# Side-chain replacements in an antibody Fv modelled against a DUF306 protein

The target was the DUF306 domain-containing protein from *Cohaesibacter celericrescens*.

Target sequence: MKLTFAACLLASNFVSGTSQAQSLPPEQIKSILKLTKANWVAYRNYNGQQLVYFTHLESWKCGLTTVQYGLNDQPLNNNWPLAKCDEKQPNQVTKERPYLAFPLGHVKSIKLKLTFIDQTDSEIVEFKAP

Starting Fv, with VH and VL each numbered sequentially: VH: QVQLQQSGPGLVKPSGTLSLTCAVSGASITSGDLWSWVRQSPGRGLEWIGGIYGVGAAFYSPSLKSRVTMSVDQPKNQFSLHLTSVTAADTAVYYCARQDGFIQYWGQGTLVTVSS VL: DIQLTQSPSSLSVSVGDRVTITCRASQAISDLLAWYQQKPGKAPKLLLYAAGFLESGVPSRFSGSGSGTDFTLTISSLQPEDFATYYCQHYNVYQFFGGGTKVEIK

Predicted starting complex, target first:
């Protein structure tokens, strides 16, 4: 009951239609992040490097406390250092480089776990490099 | 191949409601993309109206939010735009779009004229 | 609100010319900028995203650069099919378009 109906109800009441003076309620951000799992990581090759982007997580950082990751089946021992939430511009991505850079082909996969503001965790999601 | 097919009337009376529907093929409406509407007029160029996730979470342009609603029909794999209290300033070509941050796919466009 | 200012608003150029179009954001937007090409009567077509990444099928004569507030689109050697209007877009949850740059035959 709670997850399905809460997502539908929250969607119809998004405050984000105002002049972006406020972040969405944390429960709505959690629902969006769960819907958009495919966007948590993007792989790109650029200028001889493999880039691993977390831009989507930076857009929704006001609903997150931590982003943990592990490369190539390593344990989730790394943290992505989320930018500080700014409630006046909650969705603004302020990092100049919202990515990690590696030699081409270095990352075969990355596993992520998100911790939401309410202290609950996401499932662990794996993103295989193309 | 993802395709976006628009339908809806091209003529709307002042103070009426503009209603358009976009049918999605080649992808599920619940894919986690933002399904959006953009309009274009000679005086204002391209203007993002808003977008909706397939589960009904919607985001609207601040300048239009008081007059805009969007909805998803999951069984039909469609999403729709409703803009109320229209004036001549709302005359534009309206595009639906599939958005993953940036817009990858655009509908064919529908010219909507607001006129008596 | 984020405002995008494109310069110039129009260009008169010849086939083979190098074309540079700029887009300036009213505040830092990271690399979250896309470029679109639009021909009359057609929907816009994505060219570049993340400031400088080419969309699949876009010719390599198109390139983009920038981060923060200042972005450029470059066409290294203009072809006849490149006469069009070009738009920049900042993309996030909320979307903002530049005013466009019309590239015309001289």
């Amino acid at each position: 009951m709670k997850l399905t109906f809460a997502a539908c109800l929250l969607a119809s009441n998004f405050v984000s239609g105002t002049s972006q003076a406020q972040s969405l309620p944390p429960e709505q951000i959690k629902s969006i992040l769960k819907l958009t799992k495919a966007n948590w990581v993007a792989y790109r090759n650029y200028n001889g490097q493999q880039l691993v982007y977390f831009t989507h997580l930076e857009s929704w950082k006001c609903g997150l406390t931590t982003v943990q990751y592990g490369l190539n089946d390593q344990p989730l021992n790394n943290n992505w250092p989320l930018a500080k939430c700014d409630e006046k511009q909650p969705n603004q991505v302020t990092k100049e480089r919202p990515y990690l850079a590696f030699p081409l082909g270095h990352v075969k996969s990355i596993k992520l776990k998100l911790t939401f503001i309410d202290q609950t965790d996401s499932e662990i999601v794996e993103f295989k490099a193309p | 191949q993802v395709q976006l097919q628009q339908s809806g009337p091209g003529l709307v009376k002042p103070s009426g409601t503009l209603s358009l529907t976009c049918a999605v093929s080649g992808a599920s409406i619940t894919s986690g993309d933002l399904w959006s509407w953009v309009r274009q007029s000679p005086g204002r160029g391209l203007e993002w109206i808003g977008g909706i996730y397939g589960v009904g979470a919607a985001f609207y342009s601040p300048s239009l939010k008081s007059r805009v609603t969007m909805s998803v029909d999951q069984p039909k794999n469609q999403f729709s735009l409703h803009l109320t209290s229209v004036t001549a300033a709302d005359t534009a070509v309206y595009y639906c779009a599939r958005q993953d941050g940036f817009i990858q796919y655009w509908g064919q466009g529908t010219l909507v004229t607001v006129s008596s | 609100d984020i405002q995008l200012t494109q310069s110039p608003s129009s260009l008169s150029v010849s086939v083979g010319d190098r074309v540079t179009i700029t887009c300036r954001a009213s505040q830092a937007i990271s690399d979250l900028l896309a470029w679109y090409q639009q021909k009359p009567g057609k929907a816009p077509k994505l060219l570049l995203y993340a400031a400088g990444f080419l969309e699949s099928g876009v010719p390599s004569r198109f390139s983009g650069s920038g981060s923060g507030t200042d972005f450029t689109l470059t066409i290294s050697s203009l072809q006849p099919e490149d006469f069009a209007t070009y738009y920049c877009q900042h993309y996030n949850v909320y979307q903002f378009f530049g005013g466009g740059t019309k590239v015309e035959i001289k």

All structures and binding effects described here were predicted by computation, and none was measured in an experiment.

## 1. VL Y94→G

The replacement VL Y94→G decreased predicted affinity, so the starting design was retained. The CDR-L3 tyrosine had hydrogen-bonded to target S16, whereas glycine made no lasting contact. The Fv shifted, gaining contacts with target Q92 and V93 but losing the hydrogen bond from VH D100 to target N39 and the packing of VL V93 against target W60. The tyrosine may have helped to position this design.

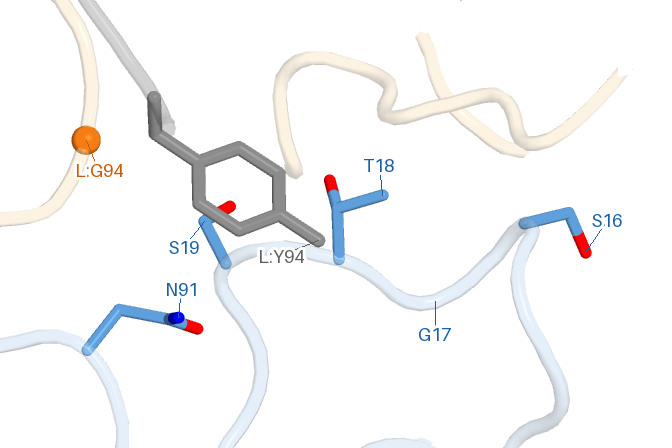
VL Y94→G near target S16 and N91, with the old side chain in gray, the new residue in orange and target residues in blue. Here and below, any dashes link polar atoms that lie close in one sampled model; the discussion ignores those that don't recur across predictions.

## 2. VL N92→Y

The VL N92→Y variant underperformed the starting design in silico and was dropped. In CDR-L3, asparagine had hydrogen-bonded to target S59 and the backbone of target N91. Tyrosine instead lay against target T55, H56 and S59, with a hydrogen bond to H56. The pose moved, and VL A28 lost its backbone hydrogen bond to target Q92. The ring's new contacts apparently did not compensate for the polar network it displaced.

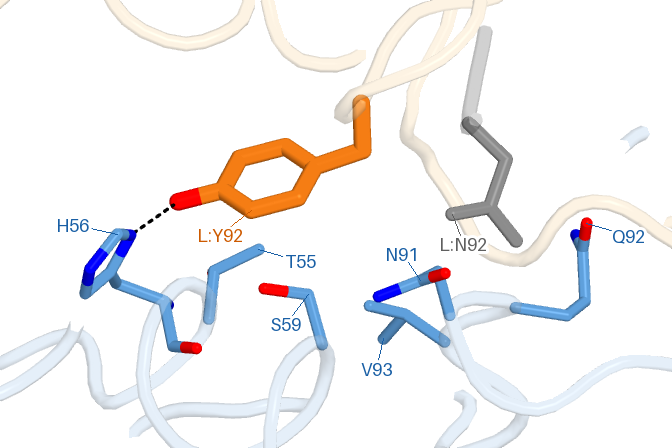
VL N92→Y with target T55, H56, S59 and N91.

## 3. VL G52→V

With VL G52→V, computed binding went up sharply, and the variant became the best design so far. Glycine at this CDR-L2 position had made no consistent contact, while valine packed against Y46 on a target strand. The gain probably came from covering the aromatic ring with a compact hydrophobic group, although valine may also have stiffened the loop.

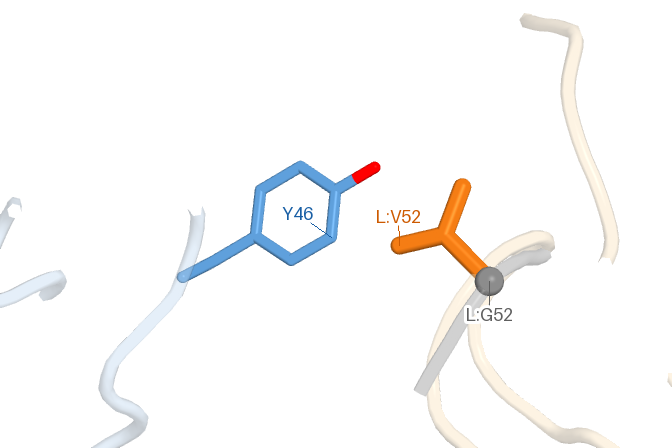
VL G52→V beside target Y46.

## 4. VL L32→Q

VL L32→Q left predicted affinity essentially unchanged and was not adopted. The CDR-L1 leucine had rested against target T55 and V93, and glutamine kept only the V93 contact. Its methylene groups may have supplied enough nonpolar surface to stand in for leucine.

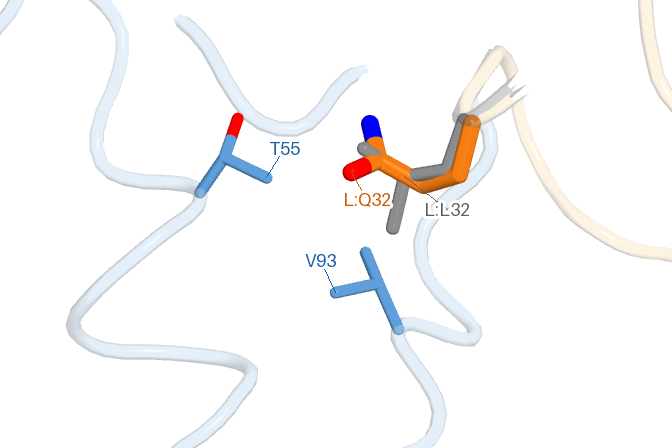
VL L32→Q with target T55 and V93.

## 5. VH G32→E + VL Y94→N

Combining VH G32→E + VL Y94→N greatly decreased predicted affinity, and neither was kept. In CDR-H1, glycine had only grazed target L35 and T36. Glutamate packed against target T36 and A38 and hydrogen-bonded to the A38 backbone. VL Y94 had by now been only brushing target N91, and asparagine found no steady partner.

The Fv moved, and VH D100 lost its hydrogen bond to target N39. New local contacts thus did not guarantee a better interface, though the loss could not be assigned to either replacement.

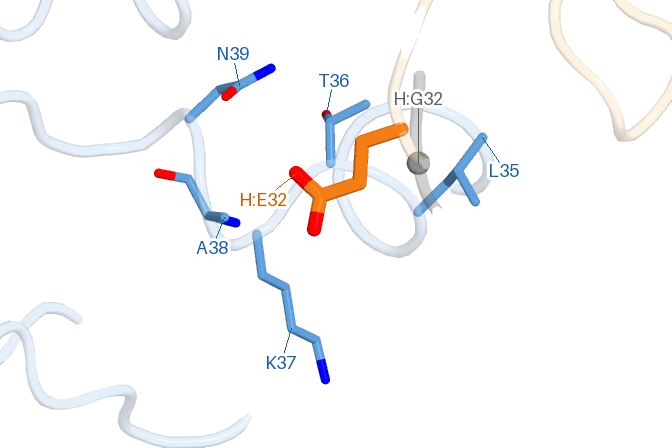
VH G32→E alongside target residues L35 to N39.

## 6. VH G32→F + VL A50→Y

Computed binding went down steeply with VH G32→F + VL A50→Y, and the pair was discarded. VH G32 had been in marginal contact with target L35 and T36, as had VL A50, in CDR-L2, with target R44. The variant could not be placed reliably on the target, so its contacts were unknown. One or both rings may have been too bulky for sites that had held very small residues.

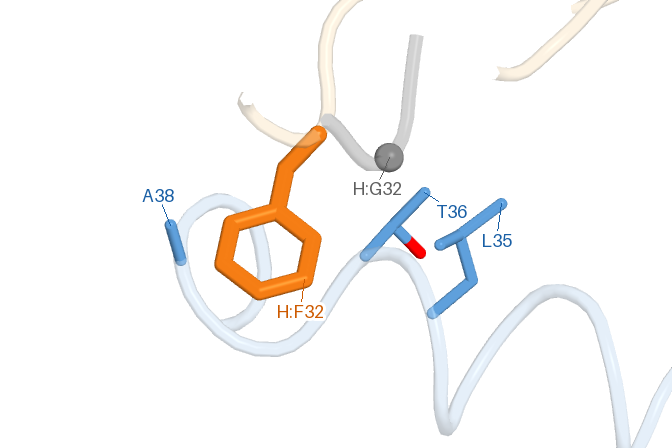
VH G32→F with target L35, T36 and A38.

## 7. VH Y53→D + VH F59→L

The variant VH Y53→D + VH F59→L underperformed by a wide margin in silico and was set aside. These CDR-H2 rings had covered a hydrophobic patch, Y53 lying on target I32 and L35, and F59 on target L24, I32 and W60. No dependable pose emerged without them. A charge beside that patch and a smaller nonpolar surface were both plausible causes, but this variant did not separate them.

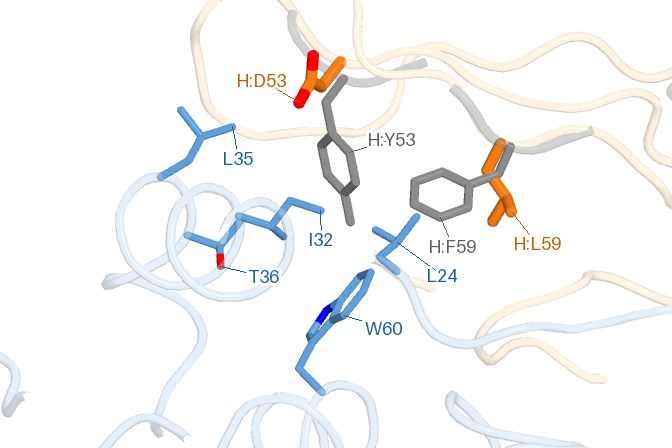
VH Y53→D + VH F59→L, superimposed on the earlier design's pose, with target L24, I32, L35 and W60.

## 8. VL N92→L + VL V93→Y

Predicted affinity decreased markedly for VL N92→L + VL V93→Y, so CDR-L3 stayed as it was. In the best design so far, VL N92 had lightly touched target N91 and Q92, and VL V93 had packed against target W60 and N91. The variant's binding mode was uncertain. Leucine removed a polar amide and tyrosine added considerable bulk, either of which could have spoiled the loop's fit.

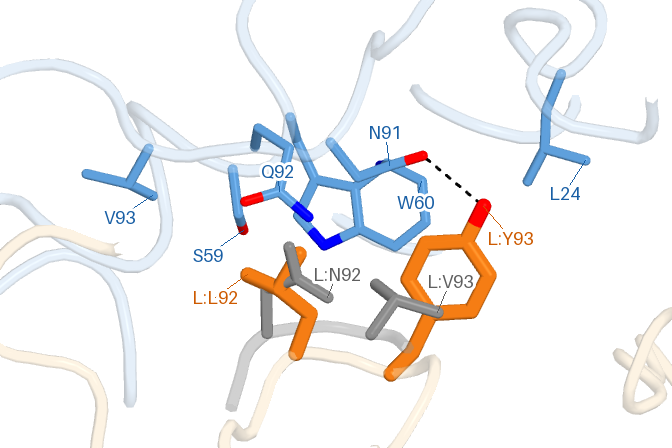
VL N92→L + VL V93→Y near target S59, W60, N91 and Q92.

## 9. VH D100→Q

VH D100→Q made little difference to computed binding, and aspartate was retained. Its hydrogen bond from CDR-H3 to target N39 gave way to a glancing contact with the longer, neutral glutamine. This suggested that the bond contributed little, and that its loss alone did not explain variants 1 and 5.

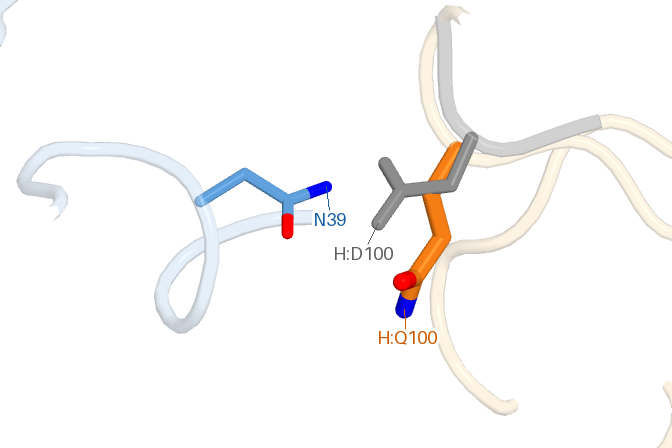
VH D100→Q beside target N39.

## 10. VH V55→I

VH V55→I increased predicted affinity and joined VL G52→V in the best design so far. Valine in CDR-H2 had packed against target L35, while isoleucine also reached S31 and I32 on the same helix. One extra carbon appeared to improve the fit while preserving the branched, hydrophobic character of the side chain.

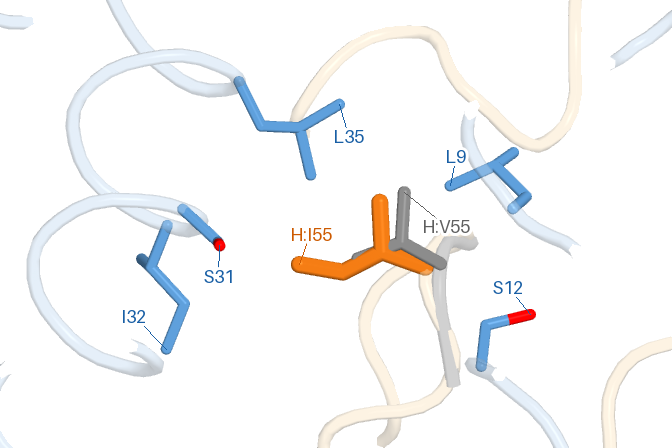
VH V55→I near target S31, I32 and L35, with the old binder superimposed on the new pose.

## 11. VL Y94→G

Made in the updated design, VL Y94→G sent computed binding far down and was rejected. Tyrosine had only skimmed target N91, and glycine scarcely reached target Q20, so direct contacts did not explain the size of the loss.

As the pose shifted, VL N92 lost its hydrogen bonds to target S59 and N91, and VL V93 left target W60. VL N92 engaged target V93 instead, and VL Y49 gained a hydrogen bond to target R44. The penalty probably arose from this wider rearrangement.

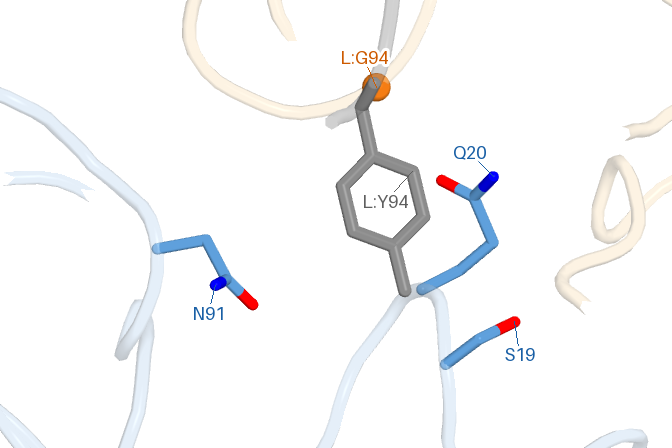
VL Y94→G with target S19, Q20 and N91.

## 12. VL L32→Q

On this background, VL L32→Q roughly matched the best design so far in silico and was not carried forward. Glutamine again kept leucine's contact with target V93 and gave up target T55. A hydrogen bond appeared between VL H90 and target Q92 but brought no net predicted benefit.

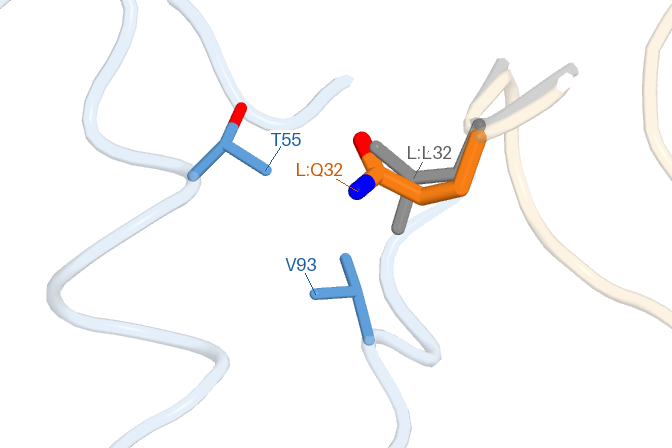
VL L32→Q next to target T55 and V93.

## 13. VH Y53→M

VH Y53→M caused a large decrease in predicted affinity, and tyrosine stayed. Its ring had contacted target I32, L35 and W60, whereas methionine reached only I32. The Fv shifted, and VH I55 lost its packing against target S31 and L35. Hydrophobicity alone seemed insufficient here: the broad, rigid ring may also have held neighbouring CDR-H2 residues against the helix.

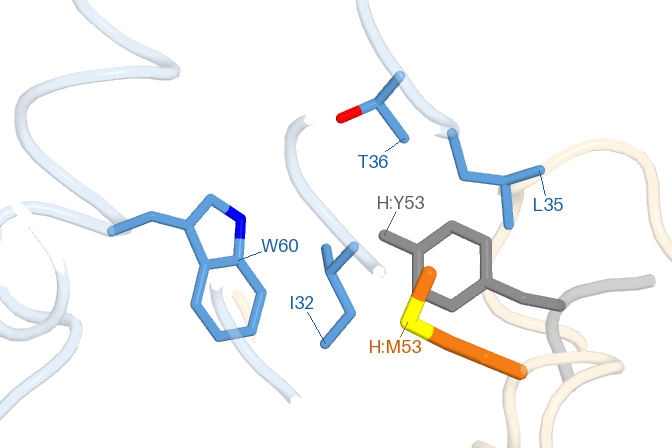
VH Y53→M among target I32, L35, T36 and W60.

## 14. VH A57→I + VH F102→W

The variant VH A57→I + VH F102→W outperformed the best design so far in silico, and both replacements were carried forward. In CDR-H2, alanine had hardly touched target I32, while isoleucine packed against target Q28 and I32. In CDR-H3, phenylalanine had lacked a stable contact, and tryptophan just reached target R44. Fuller coverage of the helix was a plausible contribution, but neither replacement was tested alone.

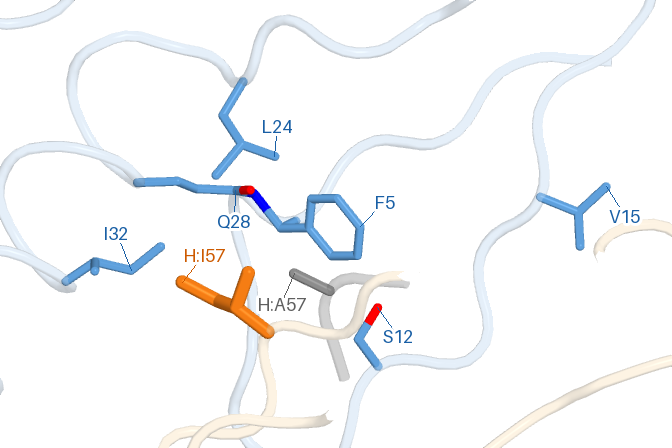
VH A57→I with target L24, Q28 and I32.

## 15. VL Q95→T

Computed binding held about level with VL Q95→T, which was not kept. Neither glutamine nor threonine at this CDR-L3 position made a persistent target contact, consistent with the neutral result.

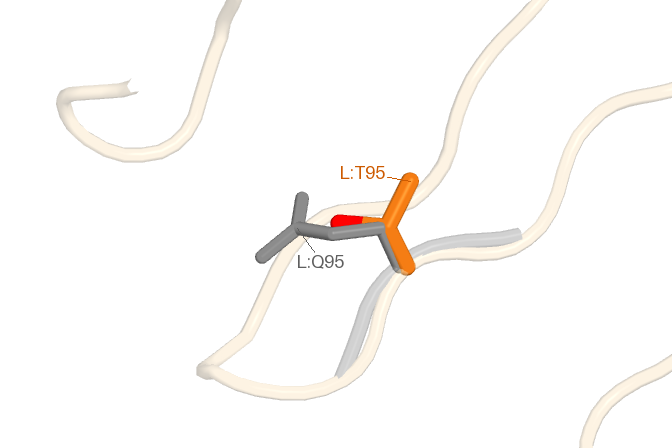
VL Q95→T, with no target residue close enough to be drawn.

## 16. VL L32→Q + VL Y94→G

Together, VL L32→Q + VL Y94→G left predicted affinity about the same and were not adopted. Glutamine retained target V93 but lost target T55, and glycine gave up tyrosine's faint contacts with target A21 and N91. In the shifted pose, VH Y53 gained packing against target W60, and VL H90 hydrogen-bonded to target Q92 while VL A28 lost its backbone bond to that residue.

The contacts did not establish why glycine was tolerated here after being harmful twice. Either VL Q32 or the recent VH replacements might have compensated.

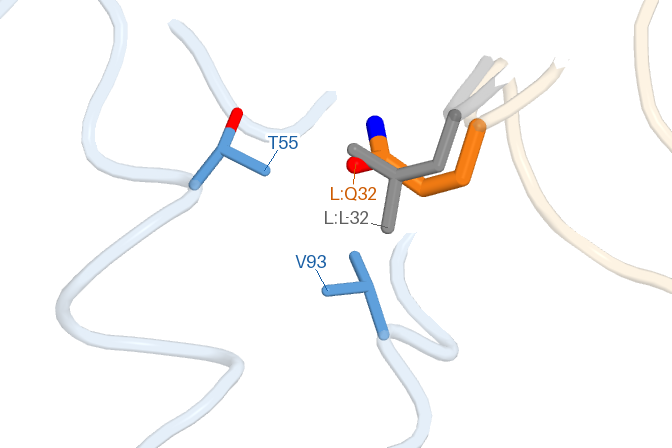
VL L32→Q shown with target T55 and V93.

## The final design and the target's preferences

The best design overall was variant 14, which carried VH V55→I + VH A57→I + VH F102→W + VL G52→V. It far outperformed the starting Fv in silico, and its interface was modelled with confidence.

Final sequence: VH: QVQLQQSGPGLVKPSGTLSLTCAVSGASITSGDLWSWVRQSPGRGLEWIGGIYGIGIAFYSPSLKSRVTMSVDQPKNQFSLHLTSVTAADTAVYYCARQDGWIQYWGQGTLVTVSS VL: DIQLTQSPSSLSVSVGDRVTITCRASQAISDLLAWYQQKPGKAPKLLLYAAVFLESGVPSRFSGSGSGTDFTLTISSLQPEDFATYYCQHYNVYQFFGGGTKVEIK

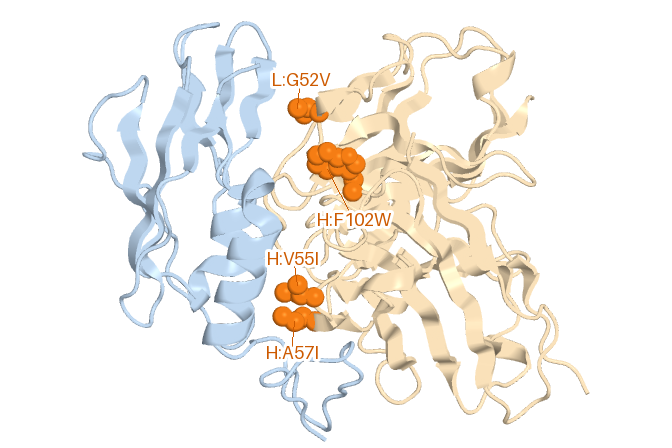
The final complex, with the target in pale blue, the Fv in pale orange and side chains that differ from the start as orange spheres.

In VH, the predictions favored broad hydrophobic coverage of target L24, I32, L35 and W60 by CDR-H2. This meant aromatic residues at 53 and 59 and isoleucines at 55 and 57. The evidence was clearest for Y53 and I55, since 59 was changed only alongside 53, and I57 arrived with VH W102.

In VL, they favored a compact hydrophobic residue at 52 against target Y46, beside the rings of VL Y49 and F53 on target R44. CDR-L3 did best with a small hydrogen-bonding amide at 92, valine at 93 against target W60 and, as the safer choice, tyrosine at 94. Glutamine was tolerated at VL 32 and VH 100, as was threonine at VL 95.

The predictions argued against removing the CDR-H2 rings, enlarging VL 92 alone or together with 93, and putting large residues at VH 32 or VL 50, although these last two sites were changed only in paired variants. Above all, they favored adding modest nonpolar bulk beside existing contacts while preserving the pose.